# Nanobody mutants against a Vibrio cyclophilin-like domain

The target is a cyclophilin-like domain-containing protein from Vibrio.

Target sequence: MKIQFVFDDSTVTATLNDSPSARDFVAILPLTLELEDYASTEKIAYLPSTLTKEGAPTGVSSTAGDISYYAPWGNLVVFYKNFGYAAGLINLGKIDGDLSRFTSSGSMKVTIEVVE

Starting nanobody, numbered sequentially: DVQLVESGGGLVQPGGSLRLSCAASGFTSRFSPFGWFRQAPGKEREFIGAINVKRGTSYYADSEQGRFTISRDNSKNTLYLQMNSLRPEDTAVYYCAKAKHWLRFDGSEDDYEYWGQGTLVTVSS

The two are predicted to dock like this:
């Protein structure tokens, strides 16, 4: 399943896994979000609705490029640096290729949509 | 210049209630959890719980048994600790703190980076 992050100056594609949580995420697209930079490690934003935890492991370790959902808060995260294990974190997929668009400081507005 | 200021401490009788406040300033992110800790005389700091300030979702230490409630006013940068059915063993200095990372708030004081100066709660007849 392919999605894209549409910024004002570029588009970055990503590939989602076939998990129940990833399917729930696709079902609420398109979304326009303001991604906030956190700790120079990730971009994060709250989702407008919860995703299922069906079949999800207790937690996961994250690496650069991972797109994940944090079930306790209901937020999306895109890691652009490696991060260790966290309980409650569910991997949805991974950014395709270059992460440089996500590494800038500060917030960024993005529209996330399915690639047709 | 991040600052946390606790208030609302004082003397209360056993069985009473008390509401503590934590005014938070100088923060630009709403993703870091804030926690409440306490330290009784001669003891280590004990985690009470934490709150996600944007969602208002609270988390409590496994040992917590429902006497304390953590909340936030969404229109203010203020956190609350409502303490009910107070006992003499609840006598302690109560602290609020800001977590280092939004995924690290599991009750270790090492996960927290900014601390208030504390407010004393004394439970005595």
């Amino acid at each position: 399943m392919k999605i894209q992050f549409v910024f004002d100056d570029s588009t970055v594609t990503a590939t989602l896994n076939d998990s129940p949580s990833a399917r729930d995420f696709v079902a609420i697209l398109p979304l326009t979000l303001e991604l906030e930079d956190y700790a120079s490690t990730e971009k994060i934003a709250y989702l407008p609705s919860t995703l299922t935890k069906e079949g999800a492991p207790t937690g996961v370790s994250s690496t650069a490029g991972d797109i994940s959902y944090y079930a306790p808060w209901g937020n999306l995260v895109v890691f652009y640096k490696n991060f260790g294990y966290a309980a409650g974190l569910i991997n949805l997929g991974k950014i395709d290729g270059d992460l440089s668009r996500f590494t800038s400081s500060g917030s960024m507005k993005v529209t996330i949509e399915v690639v047709e | 210049d991040v600052q946390l200021v606790e208030s609302g401490g004082g003397l209360v009788q056993p069985g009473g209630s008390l509401r503590l406040s934590c005014a938070a300033s100088g923060f630009t992110s709403r993703f870091s959890p804030f926690g409440w800790f306490r330290q009784a005389p001669g003891k280590e700091r004990e985690f009470i719980g934490a709150i996600n300030v944007k969602r208002g979702t609270s988390y409590y230490a496994d040992s917590e048994q429902g006497r304390f409630t953590i909340s936030r006013d969404n229109s203010k940068n203020t956190l609350y600790l409502q303490m009910n059915s107070l006992r003499p063993e609840d006598t302690a200095v109560y602290y609020c703190a800001k977590a280092k990372h939004w995924l690290r708030f599991d009750g270790s004081e090492d996960d927290y980076e900014y601390w208030g100066q504390g407010t004393l709660v004394t439970v005595s007849s």

All structures and binding effects here are computed estimates, not measurements.

## CDR1 and CDR3 around target Tyr38 and Trp73

The first mutant pairs F31S with W102V, and it underperforms the starting nanobody in silico. In that parent, binder Phe31 and Trp102 both lie against target Tyr38, Ile44 and Trp73, and Trp102 hydrogen-bonds to target Glu42. The smaller side chains probably leave this surface poorly covered, but the mutant cannot be placed reliably, and the two effects cannot be separated here.

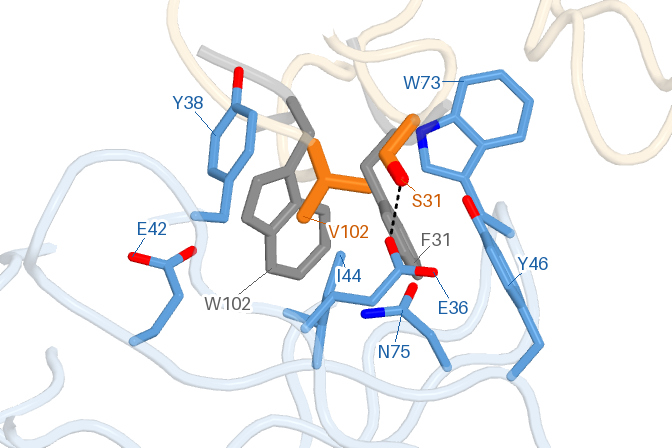
F31S and W102V near target Tyr38, Glu42, Ile44 and Trp73, with old side chains gray, new ones orange and target residues blue. Here and below, any dashes link polar atoms that lie close in one sampled model; a bond that most other predictions lack is treated as absent in the text.

With P33V in CDR1, predicted binding is improved. Valine rests on target Trp73 as proline did, and the backbone of binder Trp102 gains a hydrogen bond to that same residue. Removing proline's rigid ring may let the neighboring loops settle better. P33V becomes part of the parent.

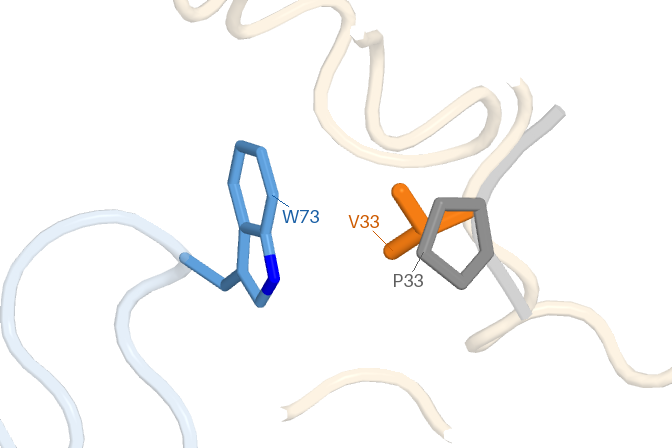
P33V beside target Trp73.

## Target Tyr46 and the Tyr70–Phe83 patch

The CDR2 swap N52D underperforms by a wide margin in silico. Binder Asn52 hydrogen-bonds to target Tyr46 and sits against target Trp73. Aspartate has nearly the same shape but adds a negative charge and cannot donate a hydrogen bond. With no dependable pose for the mutant, the cause stays open.

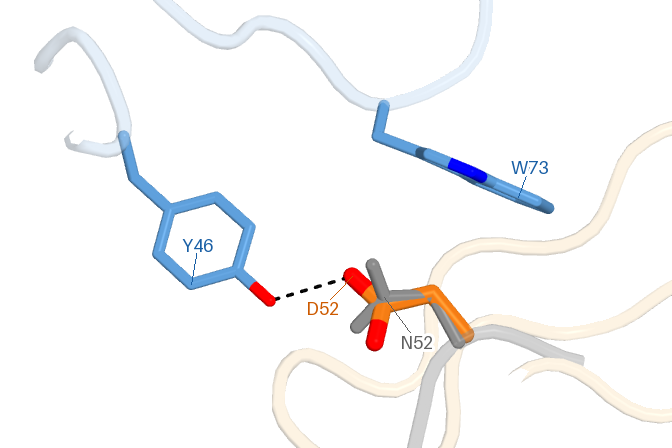
N52D with target Tyr46 and Trp73.

L103Y, in CDR3, reduces predicted binding. Binder Leu103 fits among target Tyr70, Phe83, Ala86 and Leu89. Tyrosine keeps the aromatic neighbors and adds a backbone hydrogen bond to Tyr70, but loses Ala86 and Leu89. Next door, binder His101 loses its hydrogen bond to target Glu42 and its contact with Phe83. The larger, more polar ring seems a poor fit for this hydrophobic patch.

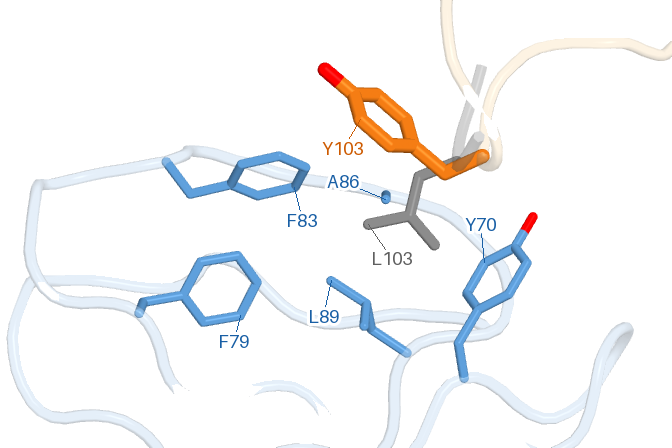
L103Y among target Tyr70, Phe79, Phe83, Ala86 and Leu89.

On its own, F31S underperforms the parent in silico. Binder Phe31 spans target Glu36, Tyr38, Ile44, Ala45 and Tyr46, whereas serine only grazes Tyr38, Ile44 and Tyr46. A salt bridge appears between binder Lys54 and target Glu36, but apparently cannot replace a broad ring lying across the target's strands.

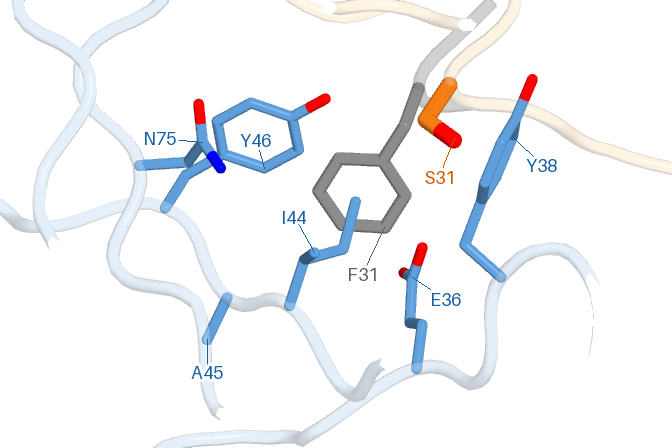
F31S facing target Glu36, Tyr38, Ile44, Ala45 and Tyr46.

## The target's Pro72–Trp73 loop and nearby strands

The CDR2 mutant Y59L outperforms the parent in silico. Binder Tyr59 only brushes target Trp73 in this parent, while leucine nestles against both Pro72 and Trp73. A compact, branched hydrocarbon plausibly suits these rings better. Binder Arg104 also gains a hydrogen bond to the backbone of target Phe83. The parent now carries P33V and Y59L.

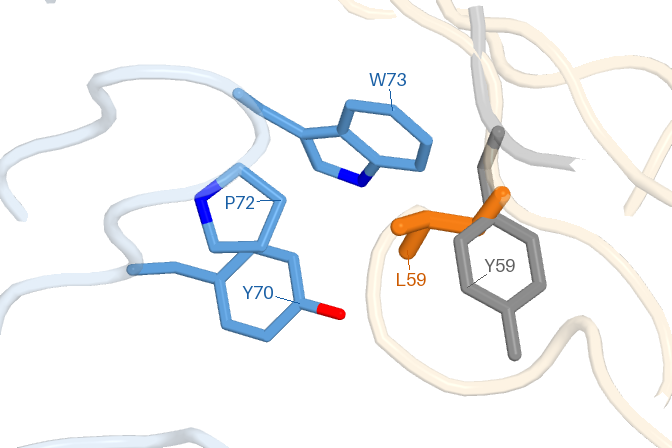
Y59L near target Tyr70, Pro72 and Trp73.

Combining F31L with R104F greatly reduces predicted binding. Binder Leu31 still reaches target Tyr38, Ile44 and Tyr46, but not Glu36 or Ala45. Binder Arg104 had leaned on target Phe83 and hydrogen-bonded to the backbone of Phe83 and Tyr85. Phenylalanine has no side-chain donor and finds no lasting contact. Either loss, or both, could be responsible.

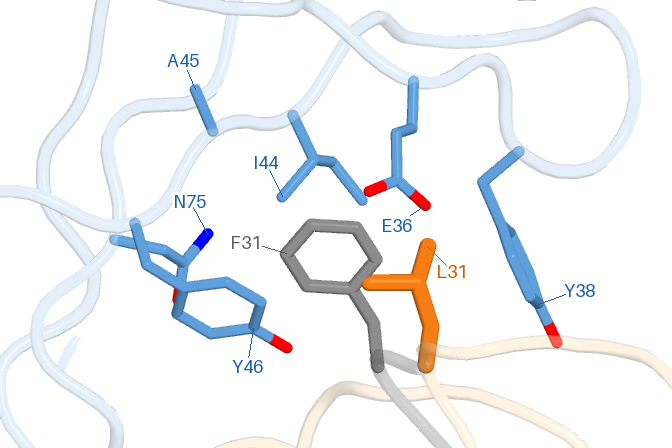
F31L with target Glu36, Tyr38, Ile44, Ala45 and Tyr46.

N52D is tried on the parent that now includes Y59L, and predicted binding is again sharply reduced. Aspartate keeps asparagine's hydrogen bond to target Tyr46 and its contact with Trp73, so the local contacts do not explain the drop. Farther off, some contacts form while others break, with binder Leu59 leaving target Pro72 and binder Arg30 losing its backbone hydrogen bond to Tyr46.

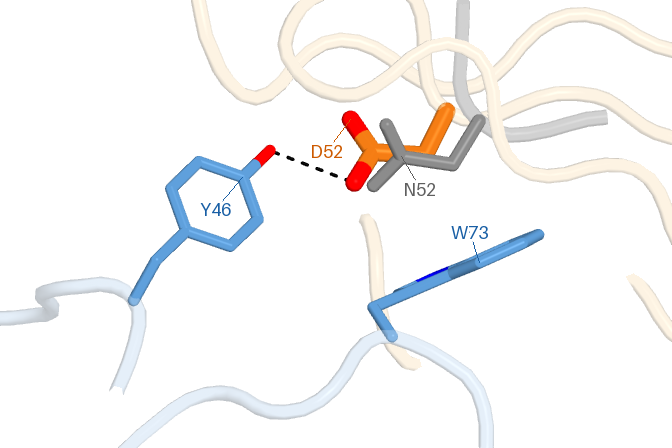
N52D next to target Tyr46 and Trp73.

T57F, also in CDR2, underperforms in silico. Threonine and phenylalanine both touch target Trp73, so the added ring finds no new partner, and binder Arg30 stops resting against target Glu36. The extra bulk may be awkward here, though the contacts offer little explanation.

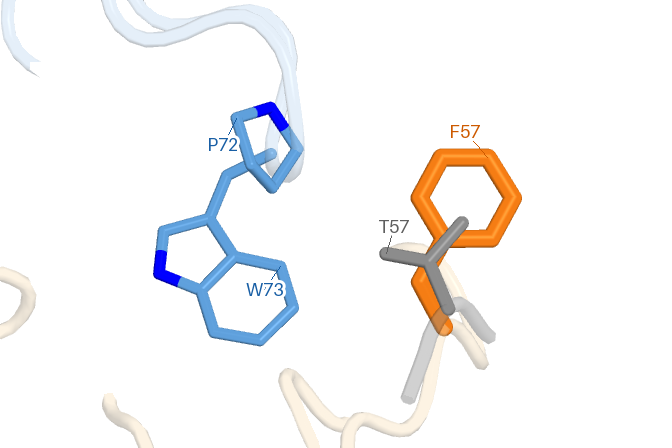
T57F beside target Pro72 and Trp73.

When S29R and R55W come together, predicted binding is much reduced. Binder Arg29 presses against target Tyr38, which serine only skimmed. Binder Trp55 lies on target Tyr46, Trp73 and Asn75, but gives up arginine's hydrogen bond to the Trp73 backbone. Binder Arg30 and Phe31 also lose packing against target Glu36. The added bulk apparently fails to offset these losses, though neither swap is tested alone.

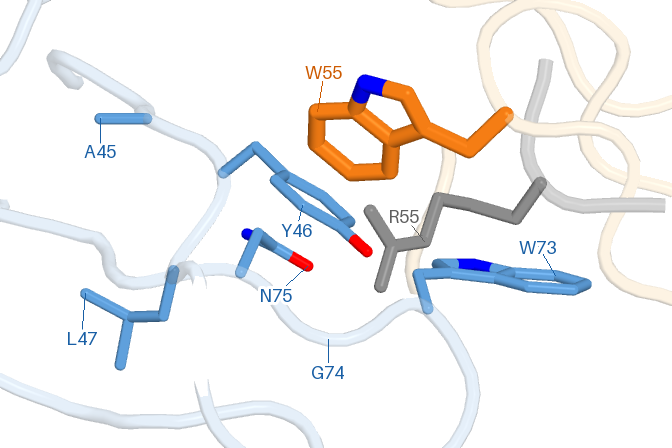
R55W among target Tyr46, Leu47, Trp73, Gly74 and Asn75.

The mutant with N52E and F105V strongly underperforms in silico. Binder Glu52 retains the hydrogen bond to target Tyr46 and the contact with Trp73, and binder Val105 meets target Tyr70 and Trp73 as phenylalanine did. Elsewhere, binder Phe31 slips off target Glu36 and Ala45. Valine may cover the aromatic rings less fully, or glutamate may be harder to accommodate, but the unchanged partners settle neither idea.

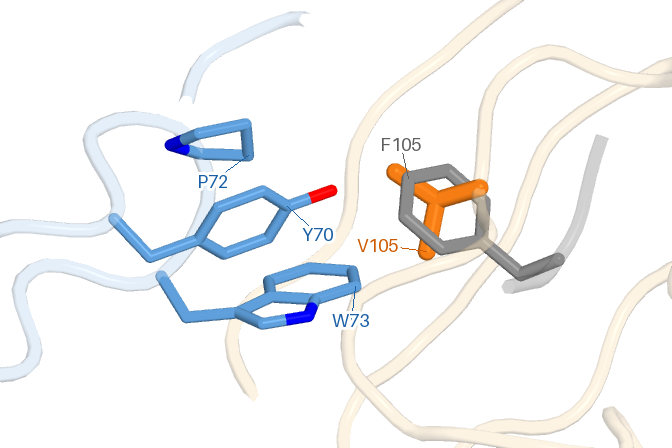
F105V against target Tyr70, Pro72 and Trp73.

## The strand surface under CDR1 and CDR3

F31I plus L103F leaves predicted binding greatly reduced. In the parent, binder Phe31 covers the surface around target Tyr38 and Tyr46, and binder Leu103 reaches target Ala86 and Leu89. The mutant's position is too uncertain to assign new contacts. Both replacements are hydrophobic, which suggests that shape matters at one or both sites.

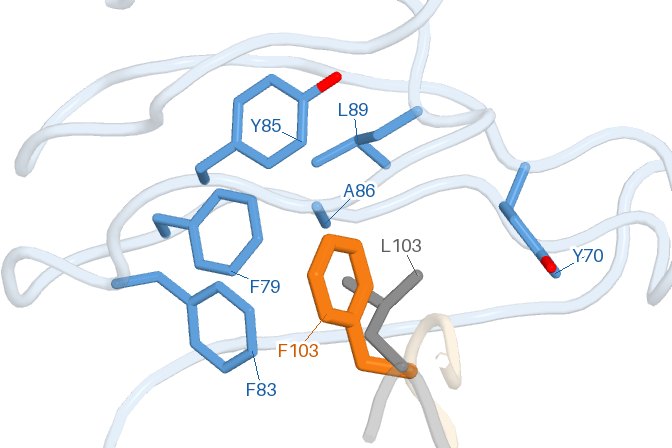
L103F, overlaid on the parent's pose, near target Tyr70, Phe83, Ala86 and Leu89.

After R30N in CDR1, predicted binding is essentially unchanged. Binder Arg30 forms a salt bridge with target Glu36 and a backbone hydrogen bond to target Tyr46. Asparagine keeps only the backbone bond, while binder Phe31 picks up target Asn75. The salt bridge therefore looks dispensable, as charge pairs often are when water competes for them. The parent keeps Arg30.

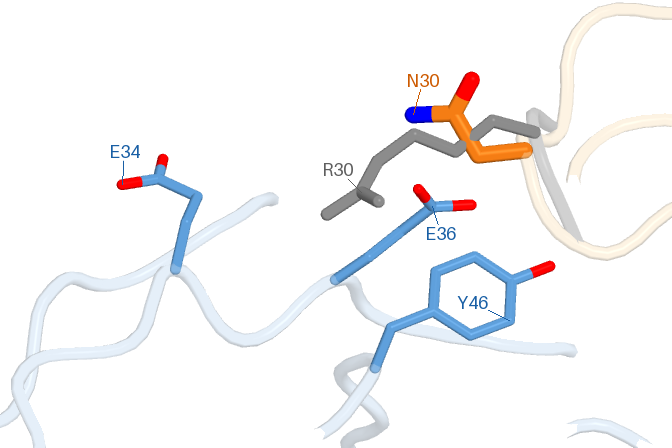
R30N with target Glu34, Glu36 and Tyr46.

The CDR3 pair W102Y and L103I underperforms heavily in silico. Binder Tyr102 preserves tryptophan's hydrogen bond to target Glu42 but no longer reaches Asn75 or Val77. Binder Ile103 gains a backbone hydrogen bond to target Tyr70 and loses leucine's contact with Ala86. Both swaps look conservative, yet each gives up some packing, and this mutant cannot apportion the cost.

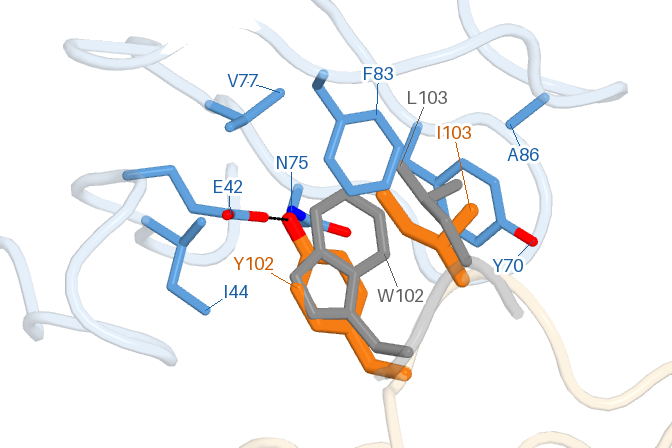
W102Y and L103I among target Glu42, Tyr70, Asn75, Val77 and Ala86.

W102Y alone also reduces predicted binding by a large margin. Tyrosine still hydrogen-bonds to target Glu42 and touches Tyr38, Ile44, Tyr70 and Trp73, but again misses Asn75 and Val77. Binder Leu103 pulls away from target Ala86 and Leu89 as well. This swap is sufficient for a large loss, probably because it takes the full indole to fill the site and position its neighbor.

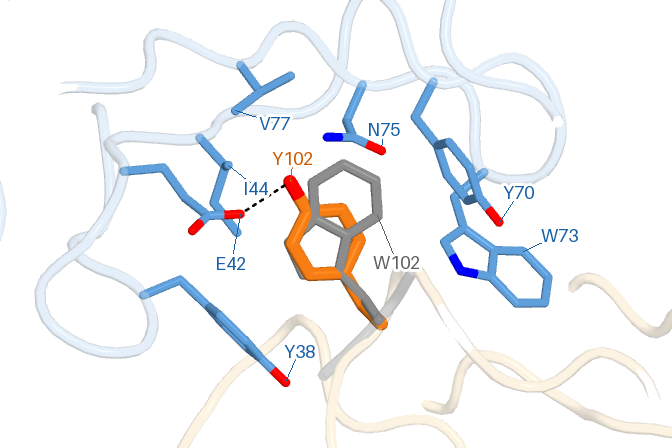
W102Y surrounded by target Tyr38, Glu42, Ile44, Tyr70, Trp73, Asn75 and Val77.

## CDR2 at target Tyr46

With N52D and K54G together, the mutant outperforms the parent in silico. Binder Asp52 keeps the hydrogen bond to target Tyr46 and the contact with Trp73, and now also packs against Tyr46. Binder Lys54 had rested on that tyrosine, which glycine hardly reaches. Binder Arg30 gains packing on Tyr46 too, and binder Arg55 hydrogen-bonds to the backbone of target Leu47.

N52D alone fares far worse on this same parent, so adding K54G reverses its outcome. Glycine may supply the room or backbone freedom that aspartate needs, but whether K54G would help by itself is unknown. Both swaps are kept.

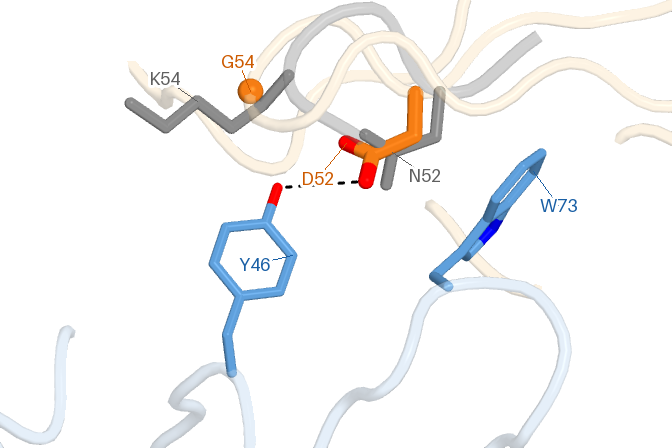
N52D and K54G beside target Tyr46 and Trp73.

## The whole interface

The best design of the series carries P33V, N52D, K54G and Y59L. It far outperforms the starting nanobody in silico, and its interface is predicted with confidence.

Final sequence: DVQLVESGGGLVQPGGSLRLSCAASGFTSRFSVFGWFRQAPGKEREFIGAIDVGRGTSLYADSEQGRFTISRDNSKNTLYLQMNSLRPEDTAVYYCAKAKHWLRFDGSEDDYEYWGQGTLVTVSS

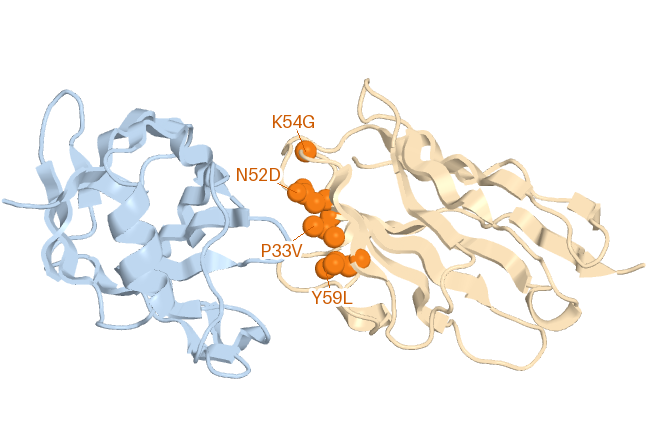
The final complex, with the target pale blue, the binder pale orange and side chains that differ from the start as orange spheres.

The predictions favor a binder that covers this target's aromatic surface with closely fitted hydrophobic side chains. That means tryptophan at binder position 102, reaching from target Glu42 to Val77, phenylalanine at 31 across target Tyr38, Ile44 and Tyr46, and leucine at 103 against target Ala86 and Leu89. Around target Trp73, compact binder residues are preferred: Val33, Thr57 and Leu59. Binder Arg55 and Arg104 add hydrogen bonds to the target backbone and seem worth keeping, although each is replaced only in a double mutant. The side chain at binder position 30 appears less demanding.

The predictions argue against shrinking binder Phe31 or Trp102, and against aromatic rings at binder positions 57 and 103. They also disfavor an acidic residue at binder position 52 while Lys54 remains, and favor Asp52 only in the company of Gly54.